# Editing a minibinder against a DUF6950 protein

The target is a DUF6950 domain-containing protein from Georhizobium profundi.

Target sequence: MSPPARAGRSAGGSRVASRFEIVSKTVRPLLAEPYAYGTADCFITALAVADALGGTEIAKIYRGRYRTKTGAGRLLRRLGHSSLVTLVDTHFQRCAPAEARVGDIAIVLAEDGEHLAVCAGQAFIVKTERGRRDFPVSTCIAAYRAG

Starting binder: QSMEEKLIELYNEIDVLLEKMGVDSEPIAPALDPIVISFLKQGGKLEVTPEQEEILRKHLTPEQWEKVKKQMEEFAKRQ

Modelled complex:
Amino acid sequence: MSPPARAGRSAGGSRVASRFEIVSKTVRPLLAEPYAYGTADCFITALAVADALGGTEIAKIYRGRYRTKTGAGRLLRRLGHSSLVTLVDTHFQRCAPAEARVGDIAIVLAEDGEHLAVCAGQAFIVKTERGRRDFPVSTCIAAYRAG
Amino acid sequence: QSMEEKLIELYNEIDVLLEKMGVDSEPIAPALDPIVISFLKQGGKLEVTPEQEEILRKHLTPEQWEKVKKQMEEFAKRQ
């Protein structure tokens, strides 16, 4: 992750949080929560970061609507999608994975399937049942502008 | 509450129950998913075909299947 930008103090006593600050403040507590499908998994975590950057409520559409891996797959199919790529395409503008900024999101393909990840600069972070796992850009099958 | 929302909720309750019992829901889904849909559409009437029963028997003990049925009945009462 990039170092945080130095924030200036305005006459009104507030400052604008940098992109790095927003991503860090959003990701850190979500990675610390116990893993839970539909509330604290890779998908909801990445969407929460994108929501924080863009001022949107996309994660809310999916939160609580599945509680297991099987349930996630069932929800995807019932929404008319066979892949996370087509679902995420409906919400975000594509970018090249190599051009992703800190906080942009991507779909990585791992040995156990597709995961939604957050760009941390040098790697793409996925929340897994065993904690944070980092993926190289070479594993990205799609990437998206967040914010 | 729409039928789609009811289906999602009931599927989630059953999936969580199966996980707690150590039962993999993936191989059961081809039998269980149509059973759940029919159950809700028919106002809580449980119908299981011979093909569905065979799949259920391969993956659930009679006691585990009874627990699933009880979960479905309790869900229907809340509707």

Every structure and change in binding here is predicted, not measured.

## Round 1: E4F

E4, on the binder's first helix, grazes the target's R65 and R78. Versus the starting design, our reference, the E4F variant is probably a far weaker binder.

It has no reliable docking position. A bulky, uncharged ring may suit these arginines less than an acid does.

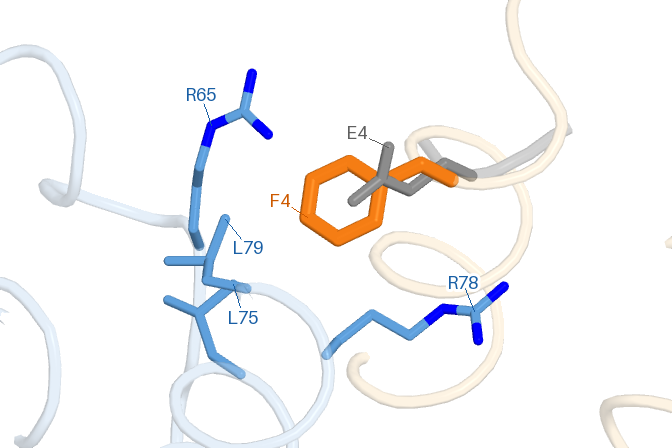
E4F near target R65, L75, R78 and L79, with the old side chain gray, the new one orange and target residues blue. These views use one predicted model apiece and draw its polar contacts as dashes; the text counts only contacts that most of the models share.

## Round 2: A29S and P34A

Neither A29 nor P34, on the binder's second helix, keeps steady contact with the target. If A29S and P34A are made, the binder is predicted to bind better, so this becomes the reference.

S29 hydrogen-bonds to target R77, and binder Y11 now rests against target R78. A34 makes no lasting contact, though removing proline may steady the helix. Either edit could be responsible.

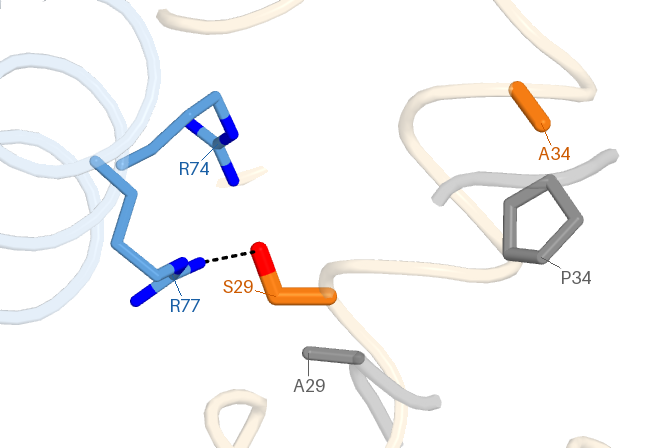
A29S and P34A with target R74 and R77.

## Round 3: L7I, Y11A and V16A

On the first helix, L7 brushes target R78, Y11 lies against R74 and R78, and V16 skims R67 and T68. Predicted affinity following these edits turns out lower, and they are dropped.

I7 and A16 remain marginal, while A11 reaches R74 but not R78. Binder E4 and I8 switch from target R65 to R78. Losing the ring may cost packing, but its effect is not isolated.

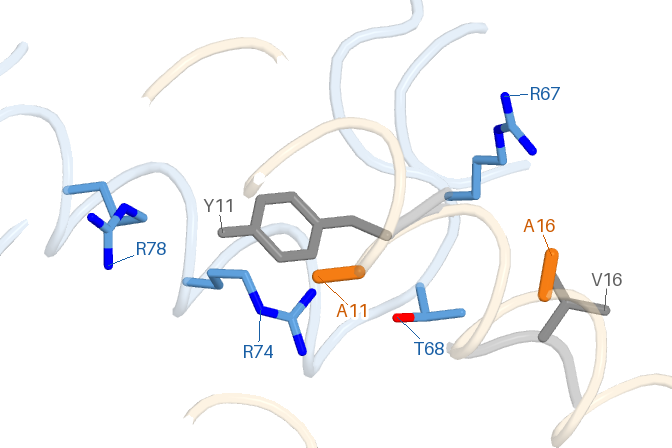
Y11A and V16A with target R67, T68, R74 and R78.

## Round 4: K6I and A34S

Binder K6 and A34 have no consistent target partners. By the model's reckoning, the K6I and A34S variant is a weaker binder than the reference, which stays.

The replacements have no steady partners either, so contacts do not explain the loss.

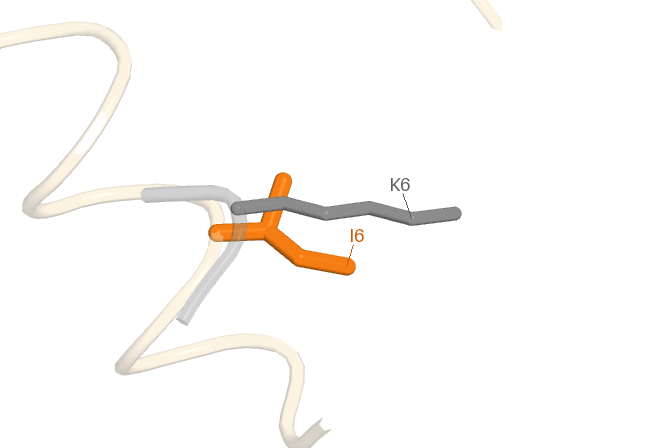
K6I, with no target residue close enough to draw.

## Round 5: N12K, D15E and D33Q

Binder N12 hydrogen-bonds to the backbone of target G64 and nestles against Y66 and R67. Binder D15 leans on target T68, and both D15 and D33 form salt bridges with target R74. Given these edits, the variant is expected to fall far short of the reference.

Its placement is uncertain. Adding a positive charge and removing a negative one could hurt beside so many arginines, but no single edit can be blamed.

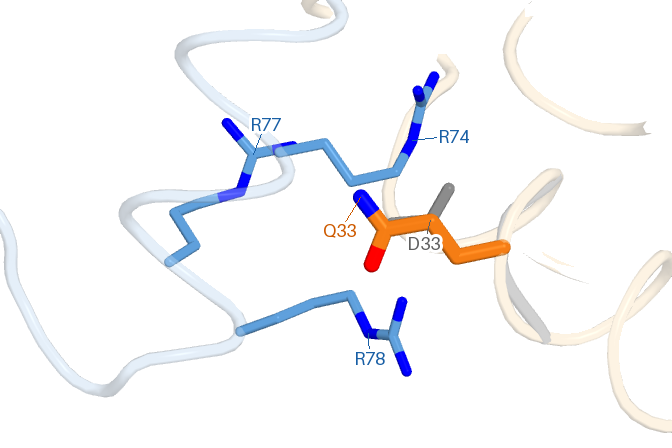
D33Q, overlaid on the earlier pose, with target R74, R77 and R78.

## Round 6: E4D

In the reference, binder E4 forms a salt bridge with target R65. It seems that E4D is favorable to predicted binding, and it is carried forward.

The shorter D4 keeps the charge but holds no steady contact, so the contacts leave this gain unexplained.

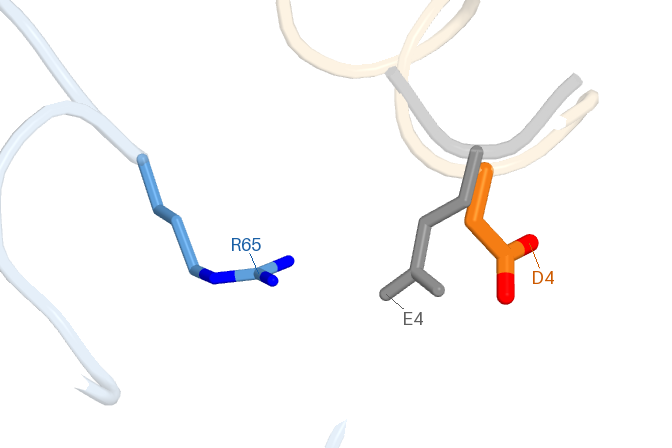
E4D beside target R65.

## Round 7: N12E

Binder N12 sits against the target's loop, bonding to the G64 backbone and touching Y66 and R67. Versus the reference, N12E is probably a much weaker binder and is set aside.

E12 gains a salt bridge with target R67 but gives up G64 and Y66, and binder S25 slips off target T70. Asparagine's amide can donate a hydrogen bond to backbone, which a carboxylate cannot, and that fit may matter more than charge.

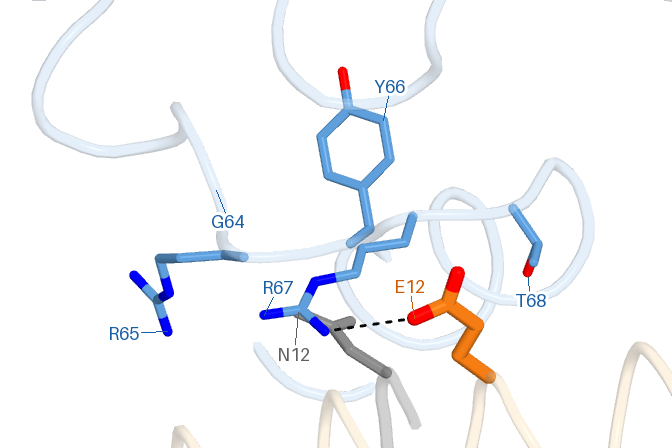
N12E with the target loop from G64 to T68.

## Round 8: I8Q

I8, on the first helix, rests against target R65. If I8Q is made, the binder is predicted to bind far worse, so I8 stays.

Q8 keeps that packing and hydrogen-bonds to the R65 backbone, while binder D4 pairs with target R78. However, binder N12 loses its bond to target G64, and binder S25 its packing with target T70. The new contacts may come at the expense of more useful ones.

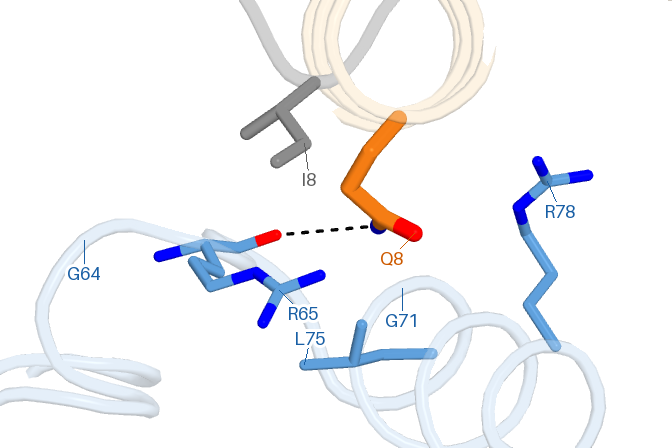
I8Q with target G64, R65, G71, L75 and R78.

## Round 9: L7D, D15V and E19F

Binder L7 and E19 only skim target R78 and T68, respectively, while binder D15 lies against T68 and pairs with R74. Computed affinity following these edits is far lower, and none is kept.

No dependable pose emerges. Valine cannot replace D15's salt bridge, a plausible cause, although the other edits may contribute.

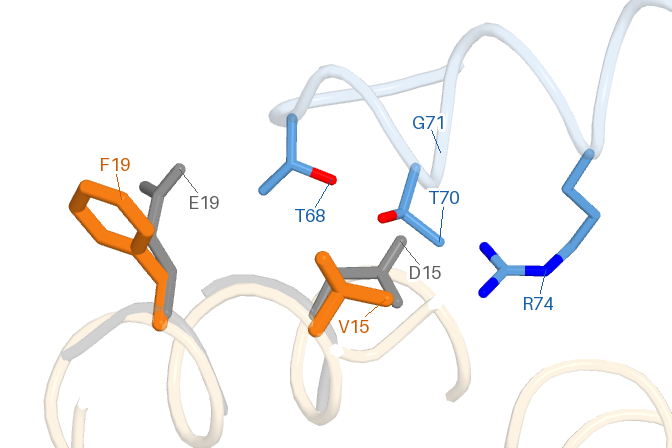
D15V and E19F, overlaid on the earlier pose, with target T68, T70, G71 and R74.

## Round 10: I8D, N12D and E26D

Binder I8 touches target R65, N12 engages G64, Y66 and R67, and E26, on the second helix, grazes T70. By the model's reckoning, this variant binds far more weakly than the reference and is discarded.

The model cannot settle on its placement. N12D removes the same amide that N12E did, making it a suspect, though not a proven one.

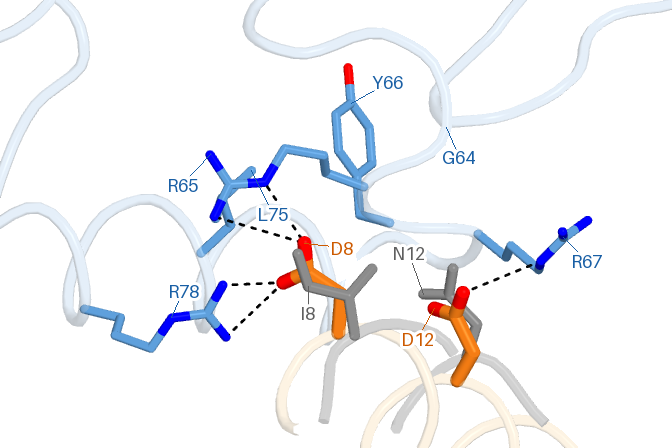
N12D and I8D with target G64, R65, Y66, R67, L75 and R78.

## Round 11: Y11F

Binder Y11 lies against target R74. Given Y11F, the variant is expected to surpass the reference by a wide margin, and it takes over.

F11 keeps the same partner, so contacts alone do not explain the gain. Perhaps the ring does the useful packing, while tyrosine's hydroxyl is costly to bury.

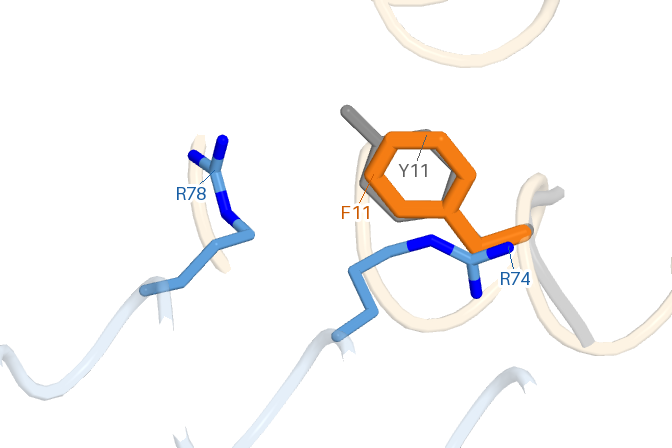
Y11F with target R74 and R78.

## Round 12: N12Y

Binder N12 still bonds to the target's G64 backbone and touches Y66 and R67. It seems that N12Y is highly unfavorable to predicted binding, so the reference stands.

The pose shifts, with Y12 against target R67 and T68. Binder V16 loses target R67, and binder S25 and E26 lose interactions with target T70. The ring probably cannot fit where the small amide did.

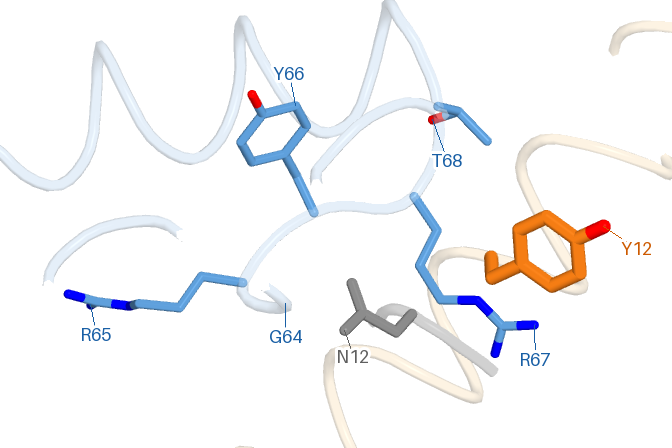
N12Y with the target loop from G64 to T68.

## Round 13: E26K

In the current reference, binder E26 presses against target T70 and hydrogen-bonds to it. The E26K variant is probably a far weaker binder and is not kept.

K26 hardly reaches T70. Lysine cannot accept a hydrogen bond as glutamate does, and nearby target K69 may repel it.

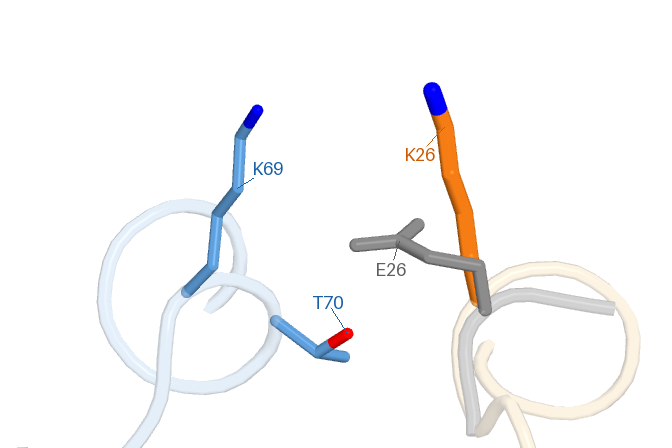
E26K with target K69 and T70.

## Round 14: D15S and E19K

Binder D15 hydrogen-bonds to target T68, rests against it and forms a salt bridge with R74, while binder E19 brushes T68. If D15S and E19K are made, predicted binding is much worse, so both are dropped.

The binder docks differently, and neither new residue holds a contact. Both edits make it less negative, which likely suits this basic surface poorly.

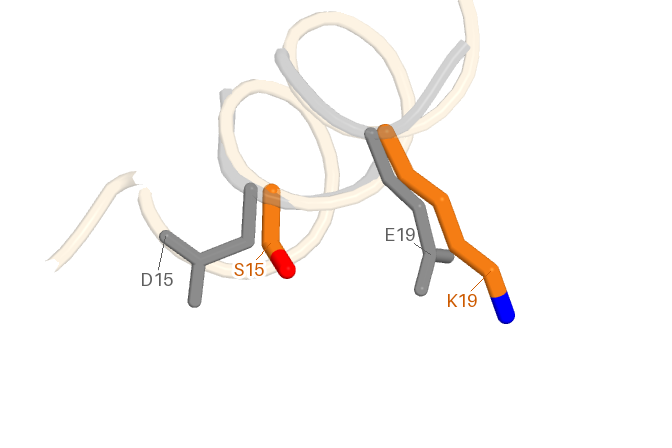
D15S and E19K, with the old binder overlaid on the new pose and no target residue close enough to draw.

## Round 15: L7I, N12M and E26K

Binder L7 grazes target R78, N12 holds the loop at G64, Y66 and R67, and E26 bonds to T70. Modelled affinity following these edits is far lower, leaving the reference unchanged.

In a different pose, I7 meets target L79, M12 just reaches R65, and K26 has no stable partner. Losing the hydrogen bonds at both 12 and 26 is a likely reason.

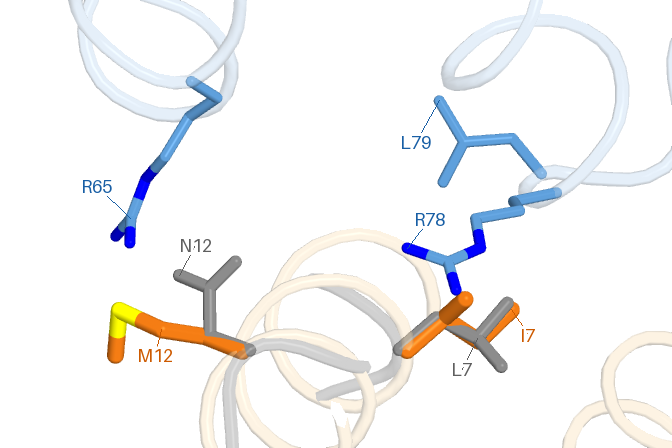
N12M and L7I, with the old binder overlaid on the new pose, near target R65, R78 and L79.

## Round 16: D33M

Binder D33 lies against target R74 and forms a salt bridge with it. By the model's reckoning, D33M is a much weaker binder than the reference, so D33 stays.

No convincing pose is found. Methionine's largely nonpolar side chain may be a poor match for this charged patch.

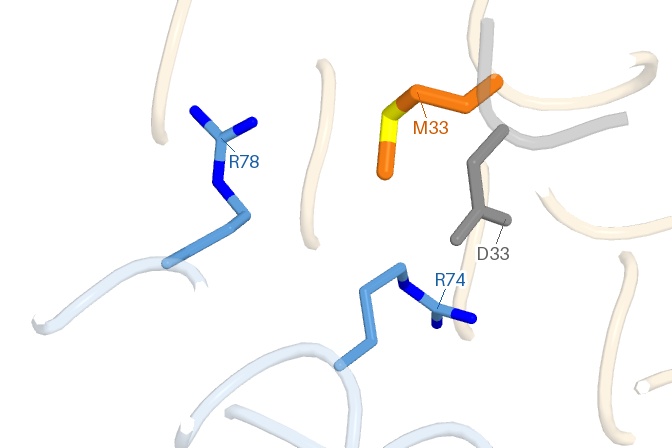
D33M with target R74 and R78.

## Round 17: E26L and I37Q

On the second helix, E26 hydrogen-bonds to target T70 and I37 skims target R78. Given E26L and I37Q, the variant is expected to fall far below the reference, and it is discarded.

Both replacements make only glancing contact. Like lysine, leucine loses the T70 bond, which may explain the drop, though I37Q is not tested alone.

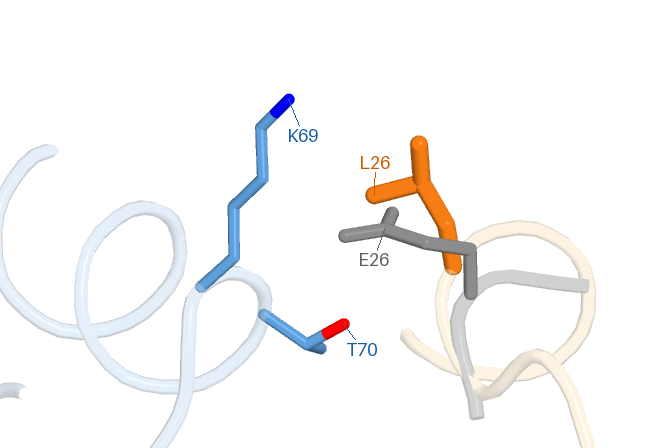
E26L with target K69 and T70.

## Round 18: D4E, I8D and D33Q

Binder D4 has no steady partner, I8 rests against target R65, and D33 pairs with target R74. It seems that these edits together are favorable to predicted binding, and they are kept.

E4 and D8 each form salt bridges with target R65 and R78. Q33 gives up its salt bridge but lies against R74 and R78. Binder F11 also reaches R78, and binder S29 hydrogen-bonds to R74.

The new charge pairs plausibly outweigh the lost one, though no edit earns individual credit. I8D and D33Q each appeared earlier in losing combinations, both of which also replaced N12.

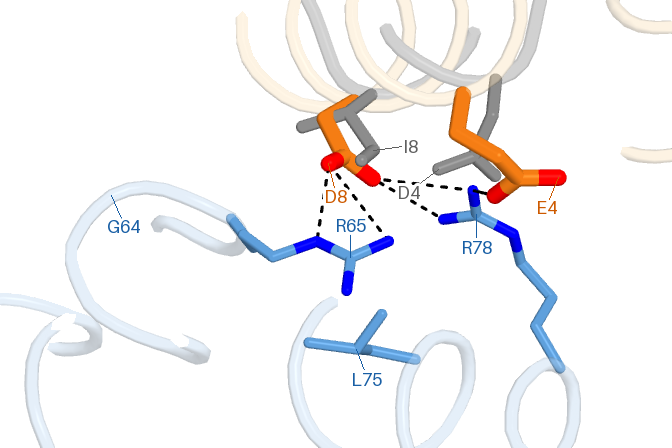
I8D and D4E with target G64, R65, L75 and R78.

## What this target wants

The round 18 design is the best overall, predicted to bind far better than the start, with a confidently modelled interface. Its net edits are I8D, Y11F, A29S, D33Q and P34A.

Final binder: QSMEEKLDELFNEIDVLLEKMGVDSEPISPALQAIVISFLKQGGKLEVTPEQEEILRKHLTPEQWEKVKKQMEEFAKRQ

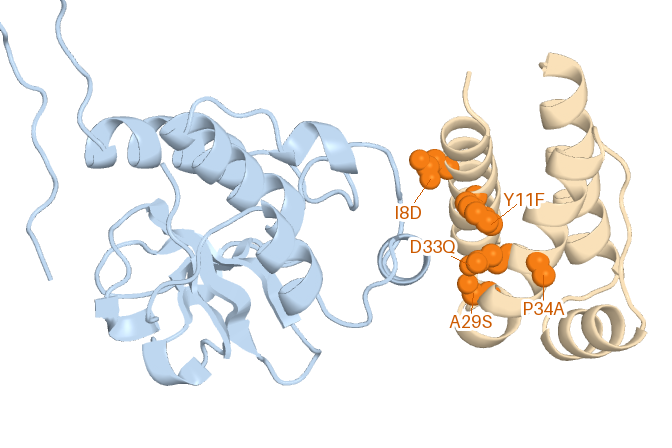
The final complex, with the target pale blue, the binder pale orange and side chains that differ from the start as orange spheres.

The predictions favor well-placed acids against this arginine-rich surface. Binder E4 and D8 work as a pair facing target R65 and R78, while D15 links T68 and R74. Phenylalanine is preferred over tyrosine at binder position 11, against target R74 and R78.

They also favor specific hydrogen bonds. Binder N12 holds the target backbone at G64 and R67, with V16 resting against R67, and binder S25 and E26 hold target T70. Small or polar side chains, S29 and Q33, suit target R74, although each arrived with other edits.

Above all, the predictions argue against replacing N12, even with an acid. Every variant that changed it, D15 or E26 is modelled as much weaker, though D15 was never changed alone. They also disfavor phenylalanine at 4, glutamine at 8, lysine at 26 and methionine at 33. A new contact appears worthwhile only when the hold on the target's loop and T70 survives.